# Shaping an antibody interface against a DUF86 protein

The starting design is an antibody Fv modelled against a bacterial DUF86 domain-containing protein.

Target: MSSKPRKWKFRLRHVLEAIDRIEAYTSGLTVDQMAADRQRLDAVVWNLTVIGEAVRHIPDTVVSSYPEVPWSQMRGIRNRIVHEYDRLDTDIIWNVVQNELPPLIPVLQRILLEAAE

Starting design: VH: DVQLQESGPSLVKPSQTLSLTCSVTGDSDDDDLWSWIRKFPGNRLEYMGYVEYDGSTYYNPSLKSRISITRDTSKNQYYLDLNSVTTEDTATYYCANEEIRYWGQGTLVTVSA VL: DIVLTQSPATLSVTPGNSVSLSCRASQSVGDLLHWYQQKSHESPRLLIKFASELLSGIPSRFSGSGSGTDFTLSINSVETEDFGMYFCQQNYRTNPTFGGGTKLEIK

Predicted structure:
């Protein structure tokens, strides 16, 4: 029986790529401008879903090794951005985009570079 | 340790496709970042792109219509194809691994008629 | 793209003296700025990660500082094996970029 964990580094790179796309889609906008452009909002939401799905595939051993990462918040991101009757909460989406995602970039990049050591 | 070695032609004619191979030996991790980087005669470095474990790729936007990076996990190799080259593509080409930590020795490719 | 501007382009120094090399980013990269050395006929070698963290095996005369947009690589008491090219590199975005390099040469 192999002791090798499932591959996980590319999952973190998918998270970083999704964050980059979200930044590109929202740079220079207000929350009202993002919300008013339905195609842009849908693209942002899709990339938030990509983040949650990528994190669901991270092995428990990795999750335990890096408790400073908000893994459960990331996994649950779809449920966090949807209100009752499946309406999008654009204020929560904006807060995630502006405040929760950017701090992940240095944390995840550090994990990847340290794992290469 | 991981060792990387570039191989391929040293001379390519304009309008042709430049094709290079990176051979990886040692304690490589398939889950690594499998990158190509080039250094122009003026010492400017340009990151070209990468391929990941699941085969997904990222390409520098300046190259996106001309570049292809692929891998063969059974041979522990990954490849660069750069289409429609010009003399401006003359450079030393490096493969790099493990978040751009380990570099191959580099191979000079000259694009000349 | 995030542009990294290195200065000076060439730095001449007598062995034993100290030098500082500058890297300036066009936007903040936090501490996601790394330094490479490339000697003649060699591949680049990672010296410093995350602005200030020396890799194992790198001599303590090398140090890095800065965050955000302004970064410095310092070499205390330059030795003859230190001559060559120095590049900064950022990975804040998925498209990493390199600075134009500083050539460190004997005075």
């Amino acid at each position: 029986m192999s002791s090798k964990p499932r591959k996980w580094k590319f999952r973190l790179r998918h998270v970083l790529e999704a964050i980059d796309r979200i930044e590109a889609y929202t740079s220079g906008l207000t929350v009202d401008q993002m919300a008013a452009d339905r195609q842009r909002l849908d693209a942002v939401v899709w990339n938030l879903t990509v983040i949650g799905e990528a994190v669901r595939h991270i092995p428990d051993t990795v999750v335990s090794s890096y408790p400073e990462v908000p893994w459960s918040q990331m996994r649950g991101i779809r449920n966090r951005i949807v209100h009752e009757y499946d309406r999008l909460d654009t204020d929560i989406i904006w807060n995630v985009v502006q405040n929760e995602l950017p701090p992940l970039i240095p944390v995840l990049q550090r994990i990847l570079l340290e794992a290469a050591e | 340790d991981v060792q990387l070695q570039e191989s391929g032609p040293s001379l390519v004619k304009p309008s042709q496709t430049l094709s290079l191979t990176c051979s990886v030996t040692g304690d490589s991790d398939d889950d690594d970042l499998w990158s190509w980087i080039r250094k122009f005669p003026g010492n400017r470095l340009e990151y070209m792109g990468y391929v990941e474990y699941d085969g997904s790729t990222y390409y520098n936007p300046s190259l996106k219509s001309r570049i292809s990076i692929t891998r063969d996990t059974s041979k522990n190799q990954y490849y660069l194809d750069l289409n429609s080259v010009t003399t401006e593509d003359t450079a030393t080409y490096y493969c790099a691994n493990e978040e751009i930590r380990y570099w191959g020795q580099g191979t000079l490719v000259t694009v000349s008629a | 793209d995030i542009v990294l501007t290195q200065s000076p382009a060439t730095l001449s120094v007598t062995p034993g003296n100290s030098v500082s090399l500058s890297c300036r980013a066009s936007q903040s990269v936090g501490d996601l700025l790394h330094w490479y050395q490339q000697k003649s006929h060699e591949s680049p070698r990672l010296l410093i990660k995350f602005a200030s963290e020396l890799l194992s095996g790198i001599p303590s005369r090398f140090s890095g500082s800065g965050s955000g947009t302004d970064f410095t690589l310092s070499i205390n008491s330059v030795e003859t094996e230190d001559f060559g090219m120095y590049f900064c590199q950022q990975n804040y975005r998925t498209n990493p970029t390199f600075g134009g390099g500083t050539k460190l040469e004997i005075k």

Numbering runs sequentially along each chain rather than following an antibody scheme. Every structure and binding outcome here is computed, not measured.

The heavy chain presents acidic loops to target K7, K9 and R13, and heavy-chain Y50 hydrogen-bonds to target E17. The light chain covers the target helix bearing I105, P106, Q109, R110 and L113, while its CDR-L3 reaches target D20 and E23. Each variant is built on, and compared with, the best design so far.

## Variant 1

Heavy-chain D32Q and E98Q with light-chain L32M and Y92K give, in the model, a seemingly much weaker binder. Originally, heavy-chain D32 grazes target K9 and R13, E98 touches target A116, and light-chain L32 and Y92 share target I105. Removing acids and adding lysine plausibly suits this basic and hydrophobic surface poorly, but no reliable pose emerges to show it.

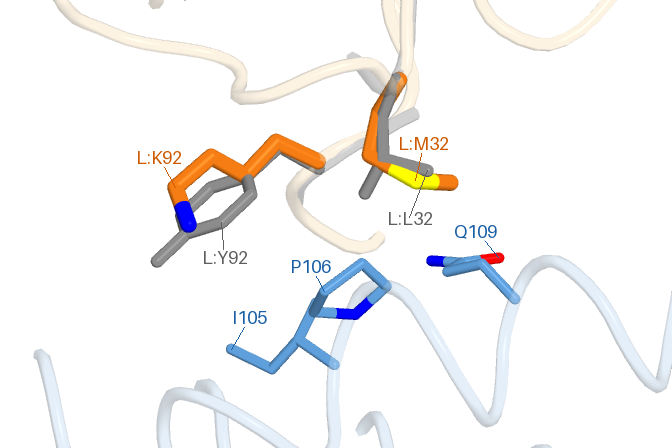
Light-chain L32M and Y92K near target I105, P106 and Q109, with old side chains gray, new ones orange and target residues blue. Dashes in these pictures mark polar contacts in a single prediction; the text goes by what most predictions agree on, which may be fewer bonds.

## Variant 2

Heavy-chain D29Y, Y53L and E98Y are likely a setback for predicted binding. Y98 finds target R13, Q109, L112 and L113, and L53 still lies against target K7 and F10. Y29, however, gives up the aspartate's salt bridges to target K7 and K9, which may outweigh the added packing. The starting design stays.

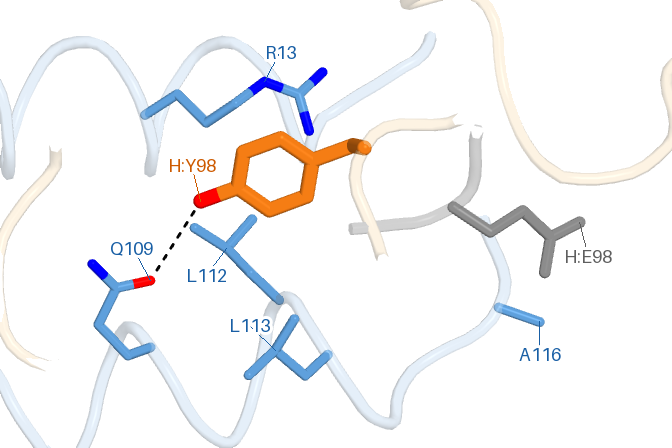
Heavy-chain E98Y with target R13, Q109, L112, L113 and A116.

## Variant 3

For heavy-chain E52N with light-chain D31N and N91S, the model indicates improved binding. Heavy-chain E52 pairs with target R13 but sits close to the similarly charged target E17. Asparagine hydrogen-bonds to R13 without that repulsion, a plausible source of the gain. Light-chain N31 loses a salt bridge to target R110, and S91 keeps the backbone hydrogen bond to target Q109. All three substitutions carry forward.

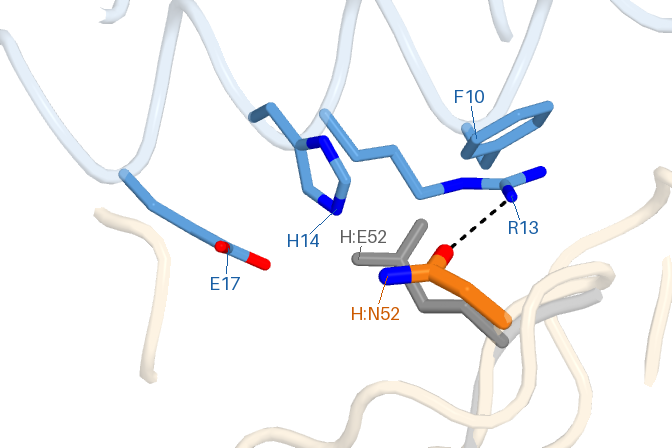
Heavy-chain E52N with target F10, R13, H14 and E17.

## Variant 4

When you introduce heavy-chain N52F with light-chain S91N, Y92F and R93K, predicted affinity falls sharply. The light-chain positions keep their contacts, including the salt bridges from position 93 to target D20 and E23. Heavy-chain F52 lies against target K9 and F10 but cannot hydrogen-bond to target R13, and heavy-chain D31 also loses its bond to R13. Weaker polar anchoring may be responsible.

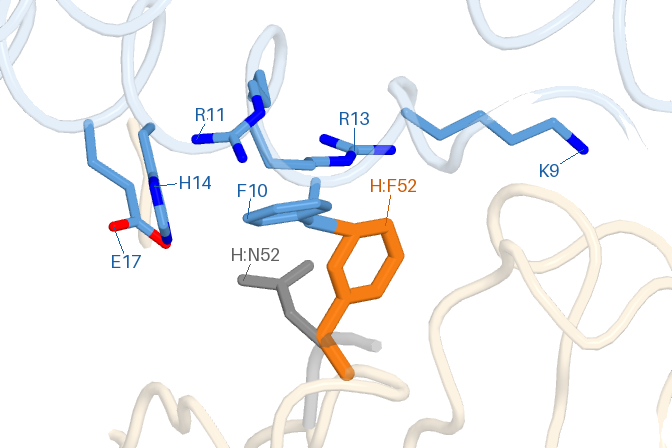
Heavy-chain N52F with target K9, F10, R13 and E17.

## Variant 5

Heavy-chain L33A and N52D with light-chain P96L have a predicted outcome of lower affinity. Heavy-chain A33 still touches target R13, and light-chain position 96 stays off the target. Heavy-chain D52 restores both the salt bridge to R13 and the negative charge beside target E17. This supports, without proving, a preference for a neutral polar residue here.

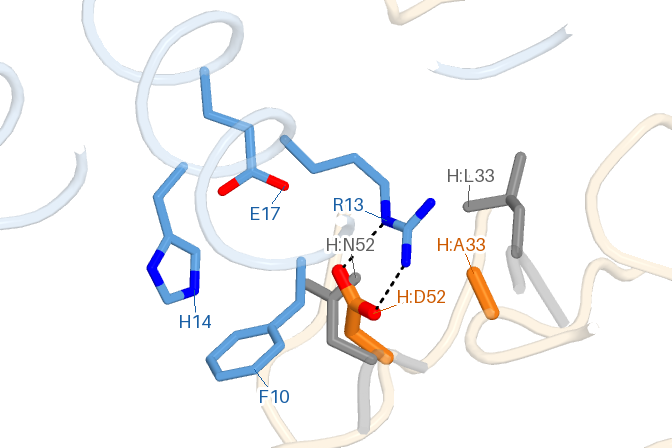
Heavy-chain N52D and L33A with target F10, R13, H14 and E17.

## Variant 6

Heavy-chain L33I and Y58E with light-chain L32Y and Y92R may make the binder far less potent, according to the model. The complex has no dependable pose. Heavy-chain E58 puts an acid at a position bordering target E17, while the light-chain substitutions alter the packing on target I105, P106 and Q109. Either could hurt.

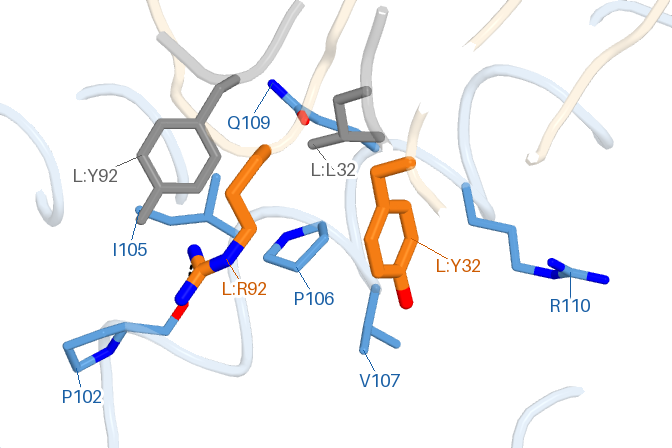
Light-chain L32Y and Y92R with target I105, P106, Q109 and R110.

## Variant 7

Heavy-chain L33A, Y58N and R101Q with light-chain G30L yield a seemingly stronger binder in the model. Light-chain L30 adds hydrophobic contact with target P106, which glycine cannot supply. Heavy-chain A33 stays on target R13, and N58, like the tyrosine, only brushes target E17. Heavy-chain Q101 forfeits a salt bridge to target E117, but E98 gains one to R13. The added packing and charge pairing may explain the gain, and all four substitutions are kept.

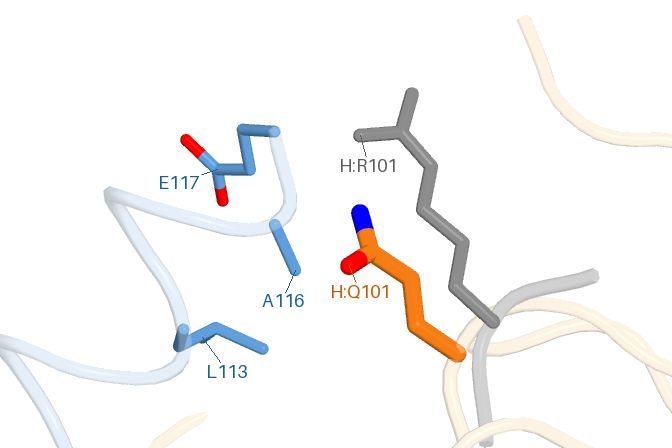
Heavy-chain R101Q with target L113, A116 and E117.

## Variant 8

Heavy-chain D32N and Y53G with light-chain L55N are likely an improvement in predicted binding. Heavy-chain N32 replaces a salt bridge to target K9 with a hydrogen bond. G53 exchanges ring packing on target K7 and F10 for a backbone hydrogen bond to K7, which also gains a salt bridge from heavy-chain D30. Light-chain position 55 makes no lasting contact. The loops may fit K7 better, though no substitution can be credited alone. This becomes the best design so far.

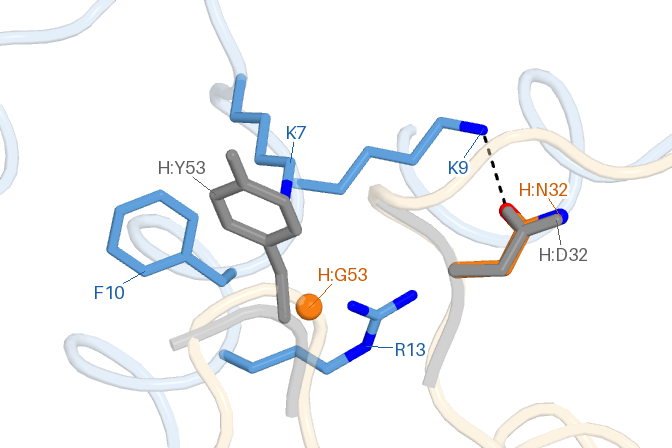
Heavy-chain Y53G and D32N with target K7, K9, F10 and R13.

## Variant 9

For heavy-chain Y50H with light-chain S91E and Y92F, the model indicates severely impaired binding. The shorter heavy-chain H50 loses the tyrosine's hydrogen bond to target E17 and its packing on target R13. Light-chain F92 stays on target I105 but lacks the hydroxyl that now bonds to target E23. Light-chain E91 retains only the backbone hydrogen bond and packing at target Q109. The lost polar contacts probably matter.

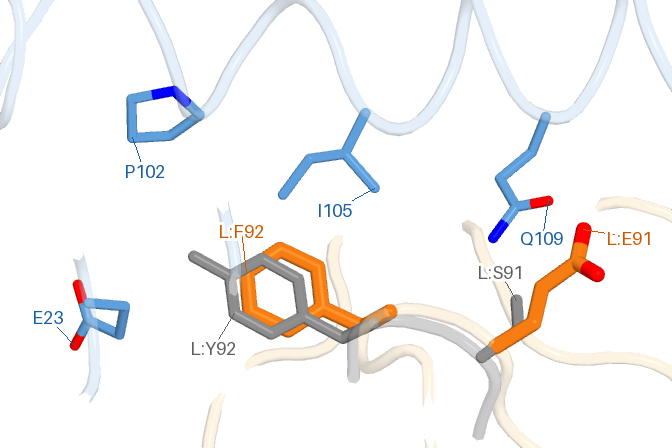
Light-chain Y92F and S91E with target E23, I105 and Q109.

## Variant 10

When you introduce heavy-chain D30Y, A33Y and Y50F with light-chain T94S, predicted affinity drops steeply. Heavy-chain Y30 abandons salt bridges to target K4 and K7. F50 cannot hydrogen-bond to target E17, and although Y33 takes up that bond, it apparently does not compensate. Light-chain S94 holds target D20 but loses the threonine's packing on target L16 and E17.

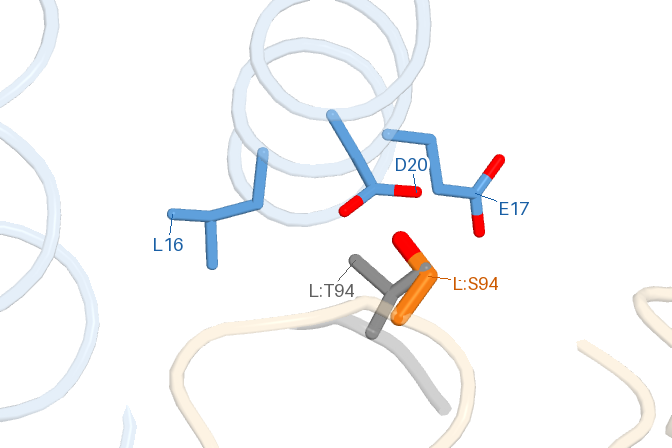
Light-chain T94S with target L16, E17 and D20.

## Variant 11

Heavy-chain G53Y and N58Y with light-chain L32A bring no predicted change in affinity. Heavy-chain Y53 trades the backbone bond to target K7 for packing on K7 and F10, and Y58 only skims target E17. Light-chain A32 largely withdraws from target I105, P106 and Q109, while light-chain N31 and F50 move onto P106, perhaps compensating. Variant 8 remains the best design so far.

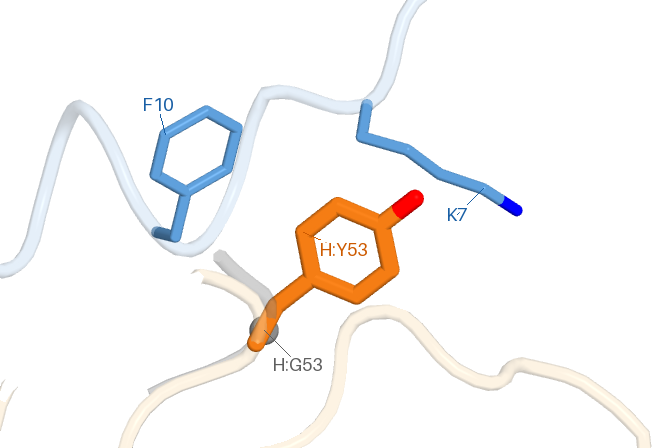
Heavy-chain G53Y with target K7 and F10.

## Variant 12

Heavy-chain Y50H with light-chain L30A, L32D and T94S may leave the binder much less potent, the model suggests. The replaced residues contact target L16, E17, D20 and the patch around P106. Without a trustworthy pose, the new contacts are unknown. Shrinking these side chains while placing aspartate at a hydrophobic patch could plausibly undermine the interface.

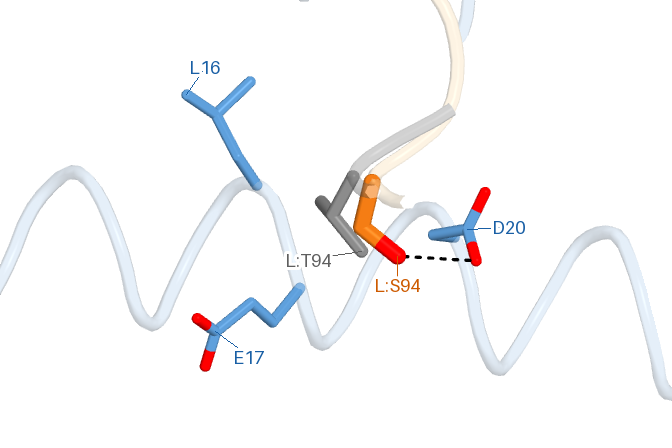
Light-chain T94S with target L16, E17 and D20.

## Variant 13

Heavy-chain D30S and Y50F with light-chain S91G and Y92F produce a seemingly far weaker binder in the model. Both phenylalanines keep packing, on target R13 and I105 respectively, but lose the hydrogen bonds to target E17 and E23. Heavy-chain S30 loses the salt bridges to target K4 and K7, and light-chain G91 holds target Q109 through its backbone alone. The rings apparently cannot make up for these polar losses.

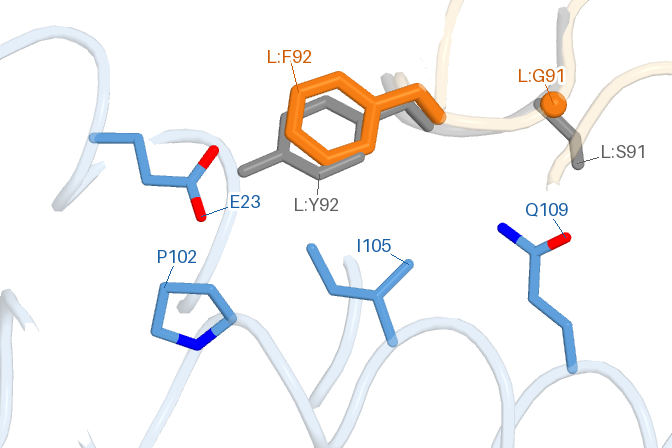
Light-chain Y92F and S91G with target E23, I105 and Q109.

## Variant 14

Heavy-chain S28T and G53Y with light-chain L32A are likely a wash for predicted binding. Heavy-chain position 28 stays clear of the target, and Y53 again rests on target K7 and F10. As light-chain A32 retreats, light-chain F50 again gains target P106 and loses L113. The paired substitutions at 53 and 32 seem tolerated, though their effects could cancel. The variant is not kept.

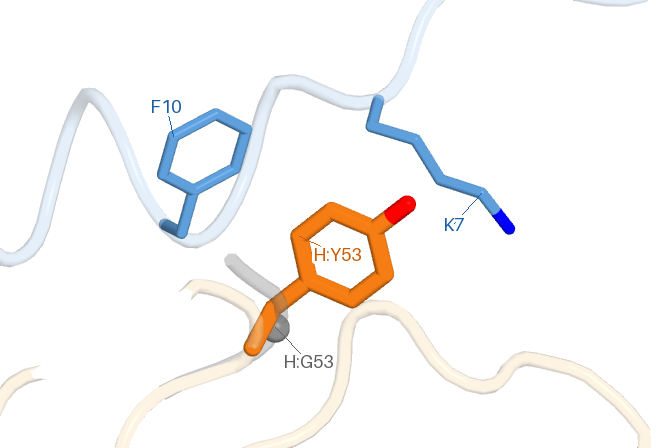
Heavy-chain G53Y with target K7 and F10.

## Variant 15

For heavy-chain D54W with light-chain S91T and R93P, the model indicates greatly impaired binding. Light-chain T91 preserves the bonds to target Q109, but P93 surrenders the salt bridges to target D20 and E23 and constrains the loop backbone. Heavy-chain W54 extends from target F10 to K7, while neighboring N52 loses hold of target F10 and R13. Lost charge pairing and crowding are both plausible causes.

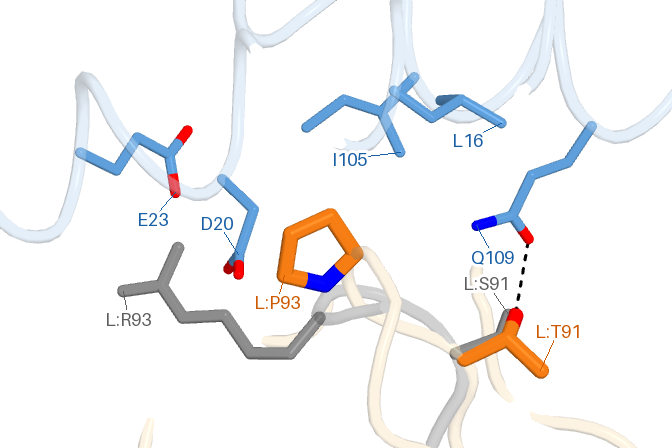
Light-chain R93P and S91T with target D20, E23, I105 and Q109.

## Variant 16

When you introduce heavy-chain D30R, D31G and E99L with light-chain T94A, predicted affinity holds about steady. Heavy-chain R30 leaves target K4 and K7 for P5, and G31 loses the hydrogen bonds to the target backbone at W8 through F10. L99 keeps packing on target L112 and L113 without the salt bridge to R13. Light-chain A94 retains target D20.

New bonds from heavy-chain D29 to target R6 and from N52 to target E17 may compensate, but the contacts do not fully explain this tolerance. It cautions against blaming earlier setbacks on heavy-chain positions 30 or 31 alone. The best design so far is unchanged.

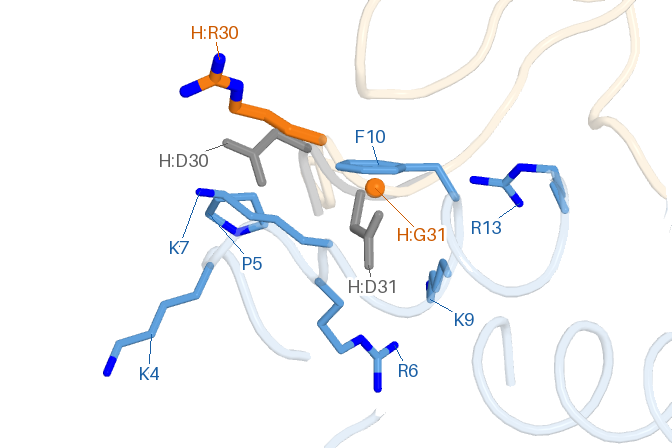
Heavy-chain D31G and D30R with target K4, P5, K7, K9, F10 and R13.

## Variant 17

Heavy-chain D29N, D31W and N32Y with light-chain E53Q lead to a large predicted loss of affinity. Salt bridges from heavy-chain D29 to target K9 and from light-chain E53 to target R110 disappear. Heavy-chain W31 leaves the region around target K9 for A116, while Y32 spreads across target P5, R6, K7 and K9. The bulky rings appear to force a different, poorer fit.

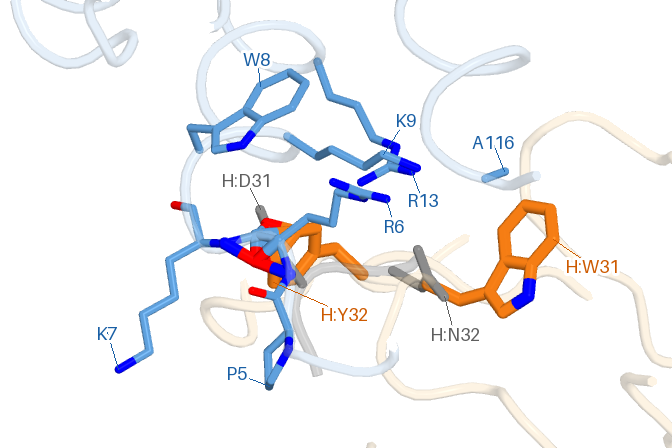
Heavy-chain D31W and N32Y with target P5, K7, K9 and A116, with the old binder laid onto the new pose.

## What the predictions favor

Variant 8 is the best design overall, with a confidently modelled interface and much better predicted binding than the start. It carries heavy-chain D32N, L33A, E52N, Y53G, Y58N and R101Q, and light-chain G30L, D31N, L55N and N91S.

Final design: VH: DVQLQESGPSLVKPSQTLSLTCSVTGDSDDDNAWSWIRKFPGNRLEYMGYVNGDGSTNYNPSLKSRISITRDTSKNQYYLDLNSVTTEDTATYYCANEEIQYWGQGTLVTVSA VL: DIVLTQSPATLSVTPGNSVSLSCRASQSVLNLLHWYQQKSHESPRLLIKFASELNSGIPSRFSGSGSGTDFTLSINSVETEDFGMYFCQQSYRTNPTFGGGTKLEIK

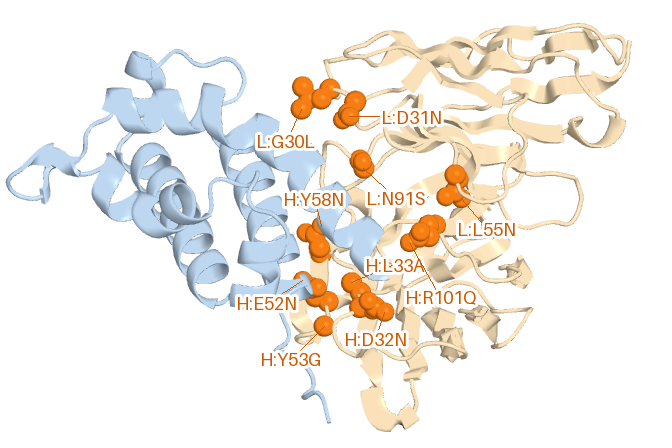
The final complex, with the target pale blue, the binder pale orange and side chains that differ from the start as orange spheres.

Because substitutions come in groups, preferences at individual positions remain inferences. The predictions favor tyrosine at heavy-chain 50, bonding to target E17, and at light-chain 92, spanning target I105 and E23. Every variant replacing either fares far worse. They also favor neutral, polar asparagine at heavy-chain 52 between target R13 and E17, arginine at light-chain 93 facing target D20 and E23, and serine at light-chain 91 against target Q109.

Around the target's basic N-terminal stretch, the favored CDR-H1 is compact and partly acidic, with aspartate at heavy-chain 29. Near target P106 and L113, nonpolar contact from light-chain L30 and F50 appears to suit the surface. Heavy-chain 53 accepts glycine or tyrosine, and light-chain 32 leucine or alanine, in the combinations tried.

The predictions argue against placing acids beside target E17, introducing charge at the I105 and P106 patch, crowding CDR-H1 with aromatic rings, and removing the tyrosine hydroxyls that reach target E17 and E23.